# Fitting an antibody to a phosphohexomutase domain

The surface this binder covers combines a largely nonpolar stretch of helix, a neighboring strand and loop carrying charged side chains, and both ends of the target chain. The target is a bacterial alpha-D-phosphohexomutase C-terminal domain-containing protein, and the binder is an antibody Fv.

Target sequence: MLLRRIEEEYGPKGNVTKIDGLSVSFDDWRFNLRKSNTEPVIRLNVESRHNDALMRQKTEELLAKIVR

Starting design: VH: EVQLQQSGPELVKPGASVKISCKASGYTFTSSLMNWVKQSPEKSLEWIGEMYIKKLLTTYNQNFKAKATLTVDQSSSTAYMQLKSLTSEDSAVYYCARRSIELSNGIQLKIDVWGTGTTVTVSS VL: DIQMTQSPASLSASVGATVTITCRTSENIDNDLAWYQQRQGKSPQLLVYAASSLADGVPSRFSGSGSGTQYSLKINSLQSEDVARYYCQHSYDYPYTFGGGTQLEIK

Modelled complex:
């Protein structure tokens, strides 16, 4: 299961919420990962505090873990 | 047009090795994953493994870990599978199959294109 | 490993009929299920992914449905070119596994 696998890797490092899929927050960035209920897609949102390079880096990192 | 062209049939003796090629065309080779599948009369379809080509990350079905080795040559857009220590139980048709990654609206993953198939026959 | 139990093993129906092939899984696979068609002597071709999404170029008389541990492929208005072997496959967790297949014939 994708969400469990990602939670096991990232969850201990951050603050986990599970209201809408898996959300993990860190000091300077966060992500939400969920499977859409209405479309055949996985939704990933990555945000950072004024750091577009960090946001892009973490997006690529997470994508590689998701497609594994 | 997306195509996966596989190498031709192999007739080999027990104990030998074979290396099957799968040449991709019509898409960006590194933007997808490559799967390998065995089709035999006894066990129907069996998944052998998958490689995420961009990262060179390979996952094997445990049942094939000692039998198969997956590699790629990115410069020729070709995936390979080597089967070693062949026995009659390895006689089958082997397929490569692309798992596409679509990012235009969320992340979509599907095995959408299959190779032409390679028949391996291990003679006694 | 997730076991995929496909039924029936073989099926015979007339042109124009509606047929249904089922795939039962040993655990919840969260709609990570695909259906493939394999005509005699040819490679498999994707029909349905994500349980119910039709692949590009697949006629609308094919449809997929289900959730959890129970999934179905339905063929409306059966055509002679639909003679093939049909397989379900999950991509929920490694290793990926396939159903045993269903052979469809025209009677």

Binder residues carry H: for heavy chain or L: for light chain, and target residues have no prefix. Numbering is sequential along each chain. All structures and shifts in binding are computed, with no measurement to confirm them. Each variant is made from, and compared with, the best design so far, called the template.

## 1. L:Y96F

L:Y96, in CDR-L3, has no steady contact with the target. What does removing its hydroxyl with L:Y96F do?

Prediction: The variant ranks about the same, and the template stays. Phenylalanine makes no steady contact either. Nearby, L:Y94 loses its hydrogen bond to the R68 backbone, apparently at little cost.

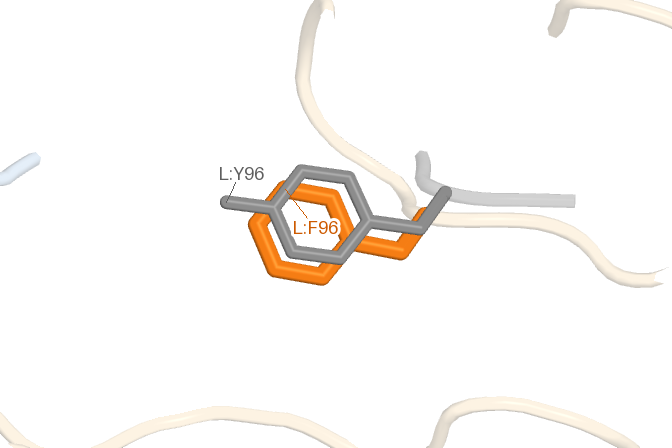
L:Y96F is shown with the old side chain gray and the new one orange; target residues, blue in close-ups, are too distant to appear here. In every panel, a dashed line is a polar contact in that particular model; a bond that most other predictions lack is treated as absent in the text.

## 2. H:Q108R

H:Q108, in CDR-H3, only grazes the target's loop residues P40 and V41. How does H:Q108R fare?

Prediction: Computed binding goes up, and this variant becomes the template. Arginine packs against both residues. Since they are nonpolar, the gain may come from its longer hydrocarbon stem more than from its charge.

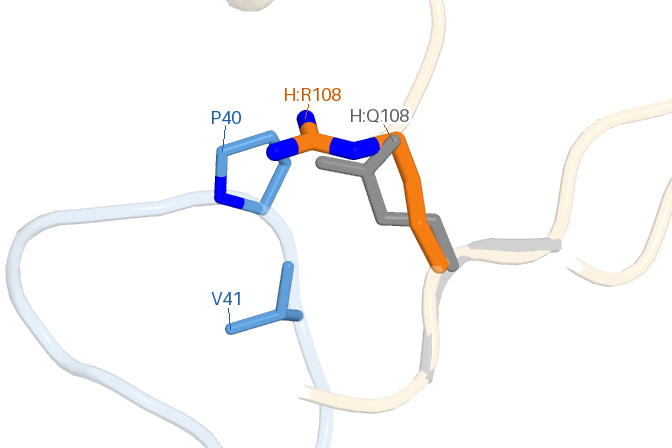
H:Q108R is shown beside target P40 and V41.

## 3. H:S31D + L:S91T + L:Y96N

H:S31 in CDR-H1 and L:S91 and L:Y96 in CDR-L3 all lack steady target contacts. What follows when they become aspartate, threonine and asparagine?

Prediction: The variant ranks better, so all three changes carry forward. None of the new residues steadily touches the target, and H:R99 loses a hydrogen bond to the V67 backbone. The contacts do not explain the gain, and no single change can be credited.

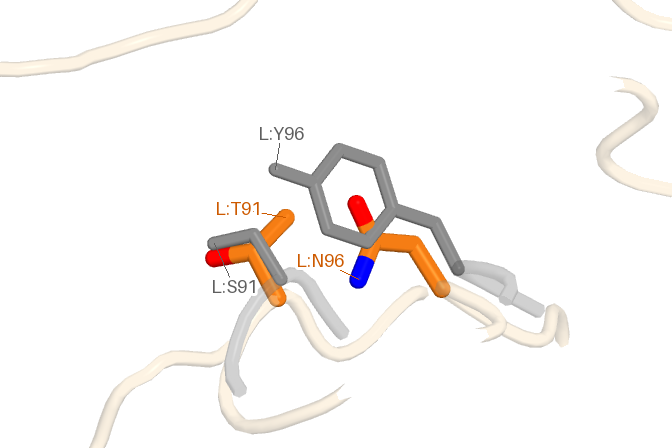
L:S91T + L:Y96N is shown, with no target residue near enough to draw.

## 4. L:S53D

L:S53, in CDR-L2, rests against P40. How does an aspartate do in its place?

Prediction: The modelled interaction gets much weaker, and serine stays. Aspartate still packs on P40, so contacts alone do not account for the drop. One possibility is that its charge is partly shielded from water beside a proline that cannot compensate.

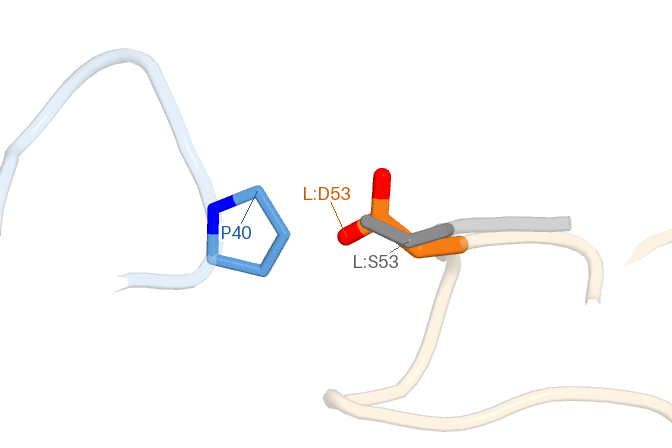
L:S53D appears next to target P40.

## 5. L:D32P + L:Y92F

L:D32, in CDR-L1, forms a salt bridge with K35, while L:Y92, in CDR-L3, packs on M1 and hydrogen-bonds to its backbone. What does L:D32P + L:Y92F do?

Prediction: This variant is predicted to bind far worse and is dropped. Proline has no steady target contact, phenylalanine trades the M1 contacts for a backbone hydrogen bond with R5, and L:D93 also leaves M1. The lost salt bridge is a plausible cause, though either change could be responsible.

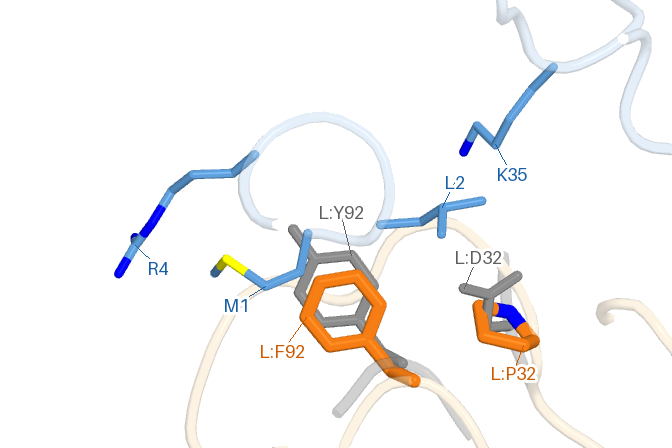
L:D32P + L:Y92F is drawn with target M1, L2, R4 and K35.

## 6. H:L33N

H:L33, in CDR-H1, packs against V67 on the target helix. What happens with the similarly sized but polar asparagine?

Prediction: Computed binding goes down, so leucine is kept. Asparagine hydrogen-bonds to the V67 backbone in place of the packing. That bond probably does not repay the loss of nonpolar contact with valine.

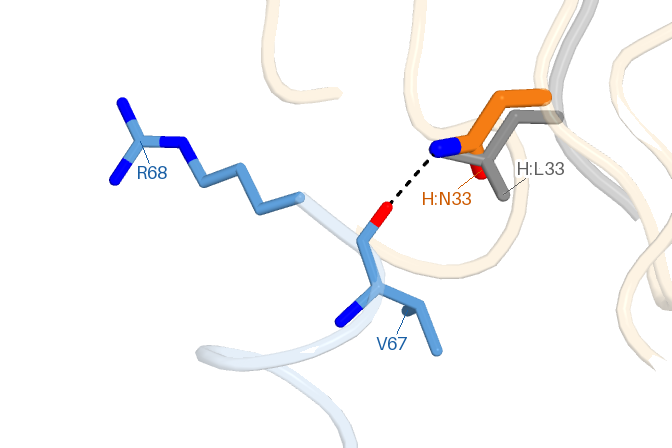
H:L33N is shown with target V67 and R68.

## 7. H:T59K + L:D30P + L:D93N

H:T59 in CDR-H2 hydrogen-bonds to R68, L:D30 in CDR-L1 holds K35 through a salt bridge and a backbone hydrogen bond, and L:D93 in CDR-L3 touches M1. How do lysine, proline and asparagine, respectively, compare?

Prediction: The variant ranks far worse and is set aside. It cannot be placed reliably on the target, so its contacts are unknown. Proline lacks both the charge and the backbone NH available for K35, and lysine might repel R68, but these effects cannot be separated.

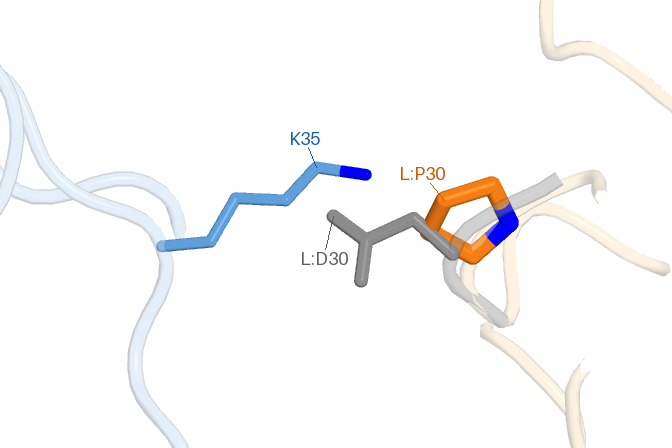
L:D30P is shown beside target K35.

## 8. H:G106W + H:R108W

In CDR-H3, H:G106 lightly brushes V41, I42 and R43, and H:R108 packs on V41. What if both become tryptophan?

Prediction: Computed binding goes down sharply, and the template stands. No dependable bound arrangement emerges. The bulky rings may crowd the target strand, or the binder loop may need glycine's flexibility.

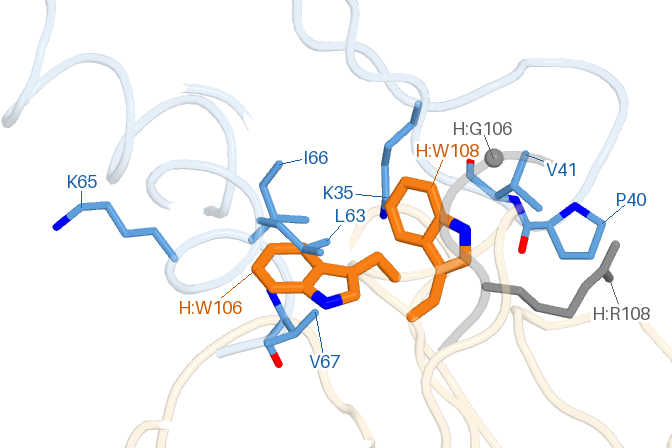
H:G106W + H:R108W is laid onto the template's pose, among target residues including P40, V41, L63 and I66.

## 9. H:K55R

H:K55, in CDR-H2, lies against A64 on the helix. What is the effect of H:K55R, which keeps the positive charge?

Prediction: The variant ranks worse, and lysine remains. Arginine only skims E60 and A64, suggesting that its broad, flat tip settles less well against this part of the helix.

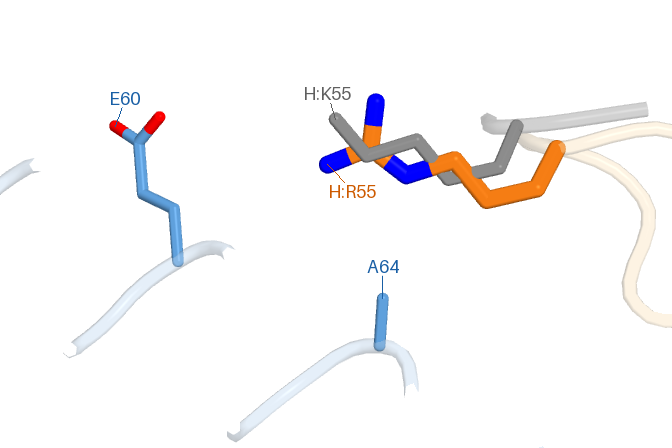
H:K55R appears with target E60 and A64.

## 10. L:Y49M

The framework residue L:Y49 packs on P40. How does L:Y49M compare?

Prediction: The modelled interaction gets far weaker, so tyrosine stays. Methionine still touches P40, leaving no lost contact to blame. Aromatic rings often stack well on proline, and a flexible chain may reproduce that fit poorly.

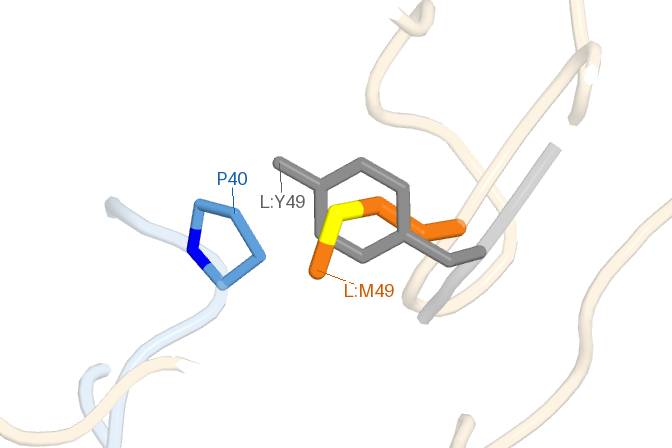
L:Y49M is drawn next to target P40.

## 11. H:R108Y + L:Y92F

H:R108 rests on V41, and L:Y92 meets M1 through packing and a hydrogen bond to its backbone. What comes of H:R108Y + L:Y92F?

Prediction: The pair is predicted to bind much worse and is not kept. Tyrosine packs on P40 and V41, while phenylalanine touches M1 without the hydrogen bond. H:N105 loses its bond to E39 and gains a backbone hydrogen bond with R43. A shifted CDR-H3, the missing hydroxyl at L:92, or both could be the cause.

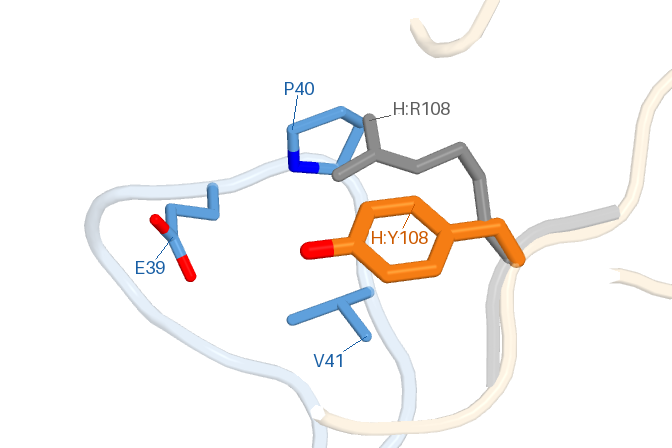
H:R108Y is shown with target E39, P40 and V41.

## 12. H:L103F

H:L103, in CDR-H3, packs against L63 on the helix. How does the larger phenylalanine fare?

Prediction: Computed binding goes down, and leucine is retained. The ring still meets L63, but H:I107 loses contact with I66, while H:N105 gains a backbone hydrogen bond with R43. The extra bulk probably nudges the loop out of its close fit.

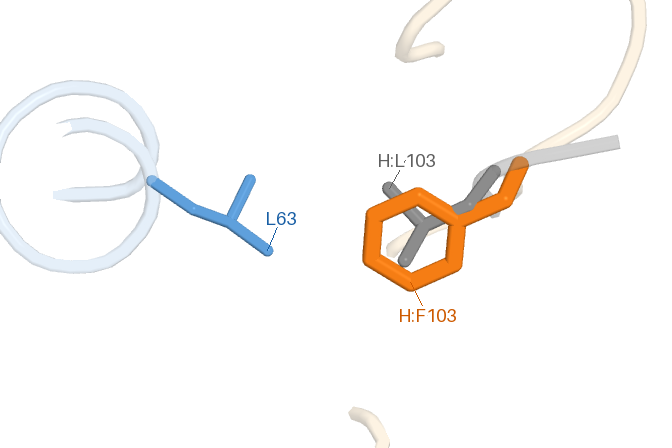
H:L103F appears beside target L63.

## 13. H:N105Y + H:I107M

In CDR-H3, H:N105 hydrogen-bonds to E39 and R43, while H:I107 pairs backbone to backbone with I42 and packs among I42, L63 and I66. What does H:N105Y + H:I107M do?

Prediction: It ranks far worse, leaving the template as it is. Its position on the target is too uncertain to assign contacts. Tyrosine may be too large for asparagine's polar site, and methionine may support strand pairing less well than branched isoleucine, but neither is tested alone.

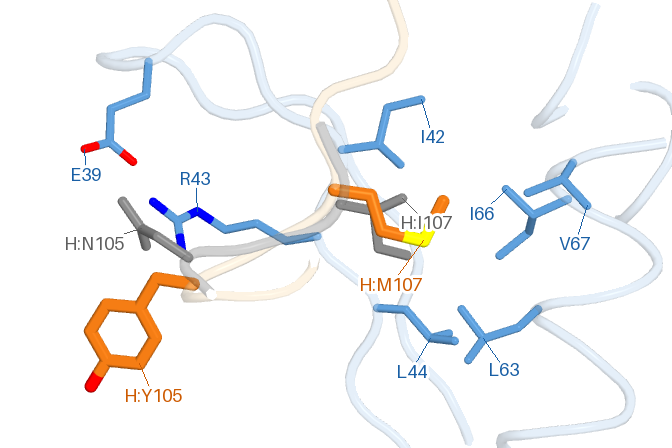
H:N105Y + H:I107M is shown among target residues including E39, I42, R43, L63 and I66.

## 14. H:L33A

H:L33 packs on V67. What happens when H:L33A shortens the side chain while keeping it nonpolar?

Prediction: The modelled interaction gets much weaker, and the change is discarded. Alanine makes no steady target contact, although H:R99 gains a hydrogen bond to the V67 backbone. Together with H:L33N, this suggests that the position needs both reach and nonpolar character.

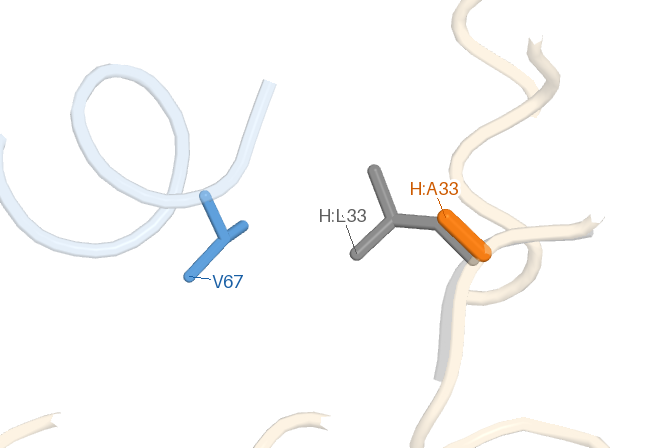
H:L33A is drawn with target V67.

## 15. H:R99K + L:Y94W

H:R99, in CDR-H3, is in only glancing contact with V67, and L:Y94, in CDR-L3, packs on R68 and hydrogen-bonds to its backbone. How does H:R99K + L:Y94W fare?

Prediction: The variant is predicted to bind better and becomes the template. Lysine hydrogen-bonds to the V67 backbone, and tryptophan gives up tyrosine's bond but packs on both R5 and R68. Elsewhere, H:L33 reaches R68, L:D32 bonds to the M1 backbone, L:Y92 exchanges its M1 hydrogen bond for backbone pairing with L2, and L:D93 leaves M1. A broad ring suits arginine neighbors and lysine suits a backbone carbonyl, so either change may contribute.

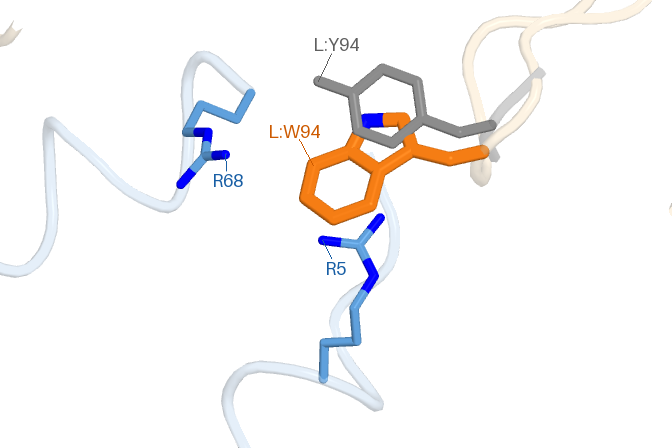
L:Y94W is shown with target R5 and R68.

## 16. H:L103V + H:R108F + L:D30L

H:L103 touches L63, H:R108 covers P40 and V41, and L:D30 engages K35 through packing, a salt bridge and a backbone hydrogen bond. What if they become valine, phenylalanine and leucine?

Prediction: Computed binding goes down steeply, and the template is kept. No trustworthy model of the complex results. Leucine cannot pair with the charge of K35, valine may fall short of L63, and phenylalanine may fit the target loop poorly, though each one's share is unknown.

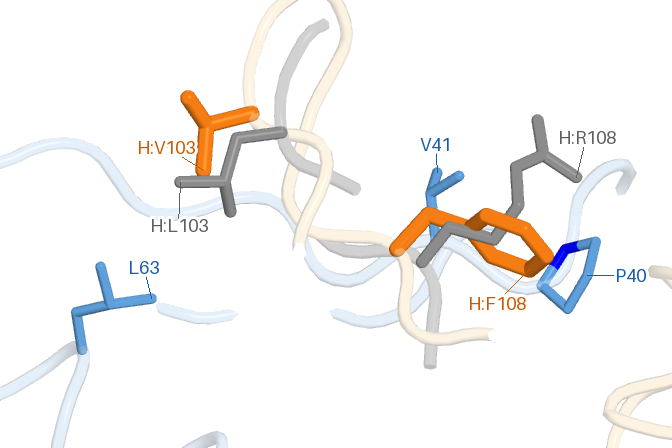
H:L103V + H:R108F appears with target P40, V41 and L63.

## The final design

The best design is variant 15, which ranks far better than the start and has a confidently predicted interface. It carries H:S31D + H:R99K + H:Q108R + L:S91T + L:Y94W + L:Y96N.

Final sequence: VH: EVQLQQSGPELVKPGASVKISCKASGYTFTDSLMNWVKQSPEKSLEWIGEMYIKKLLTTYNQNFKAKATLTVDQSSSTAYMQLKSLTSEDSAVYYCARKSIELSNGIRLKIDVWGTGTTVTVSS VL: DIQMTQSPASLSASVGATVTITCRTSENIDNDLAWYQQRQGKSPQLLVYAASSLADGVPSRFSGSGSGTQYSLKINSLQSEDVARYYCQHTYDWPNTFGGGTQLEIK

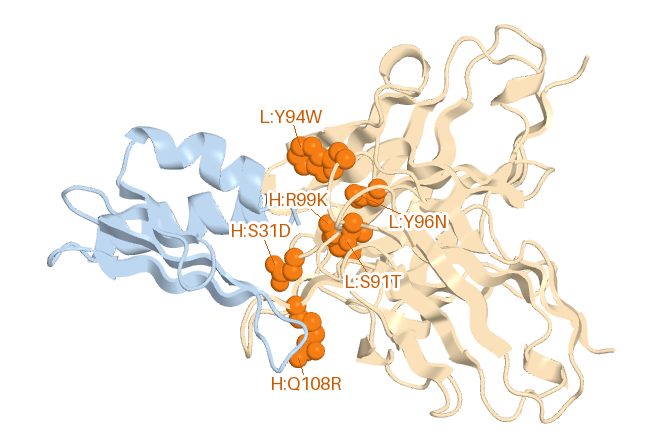
The final complex has the target in pale blue and the binder in pale orange, with side chains that differ from the start as orange spheres.

## What this target wants

On the helix, the predictions favor closely fitting aliphatic side chains: leucine at H:33 against V67, leucine at H:103 against L63, and H:I101 and H:L109 around V67. H:I107 links this patch to the strand at I42, with H:N105 bonding to E39 and R43. Lysine is preferred over arginine at H:55.

Around P40 and V41, they favor aromatic L:Y49, small neutral L:S53 and long H:R108, the only gain traced to a single change. K35 is met by acidic L:D30 and L:D32. At the target's ends, the best design uses L:Y92 on M1 and L2, L:W94 on R5 and R68, and H:K99 on the V67 backbone.

The predictions argue against a small or polar residue at H:33, a ring at H:103, a negative charge at L:53 and loss of the ring at L:49. Aromatics at H:108, L:Y92F, replacement of the aspartates facing K35, and changes from H:105 to H:107 also look risky, although that evidence comes only from combined changes.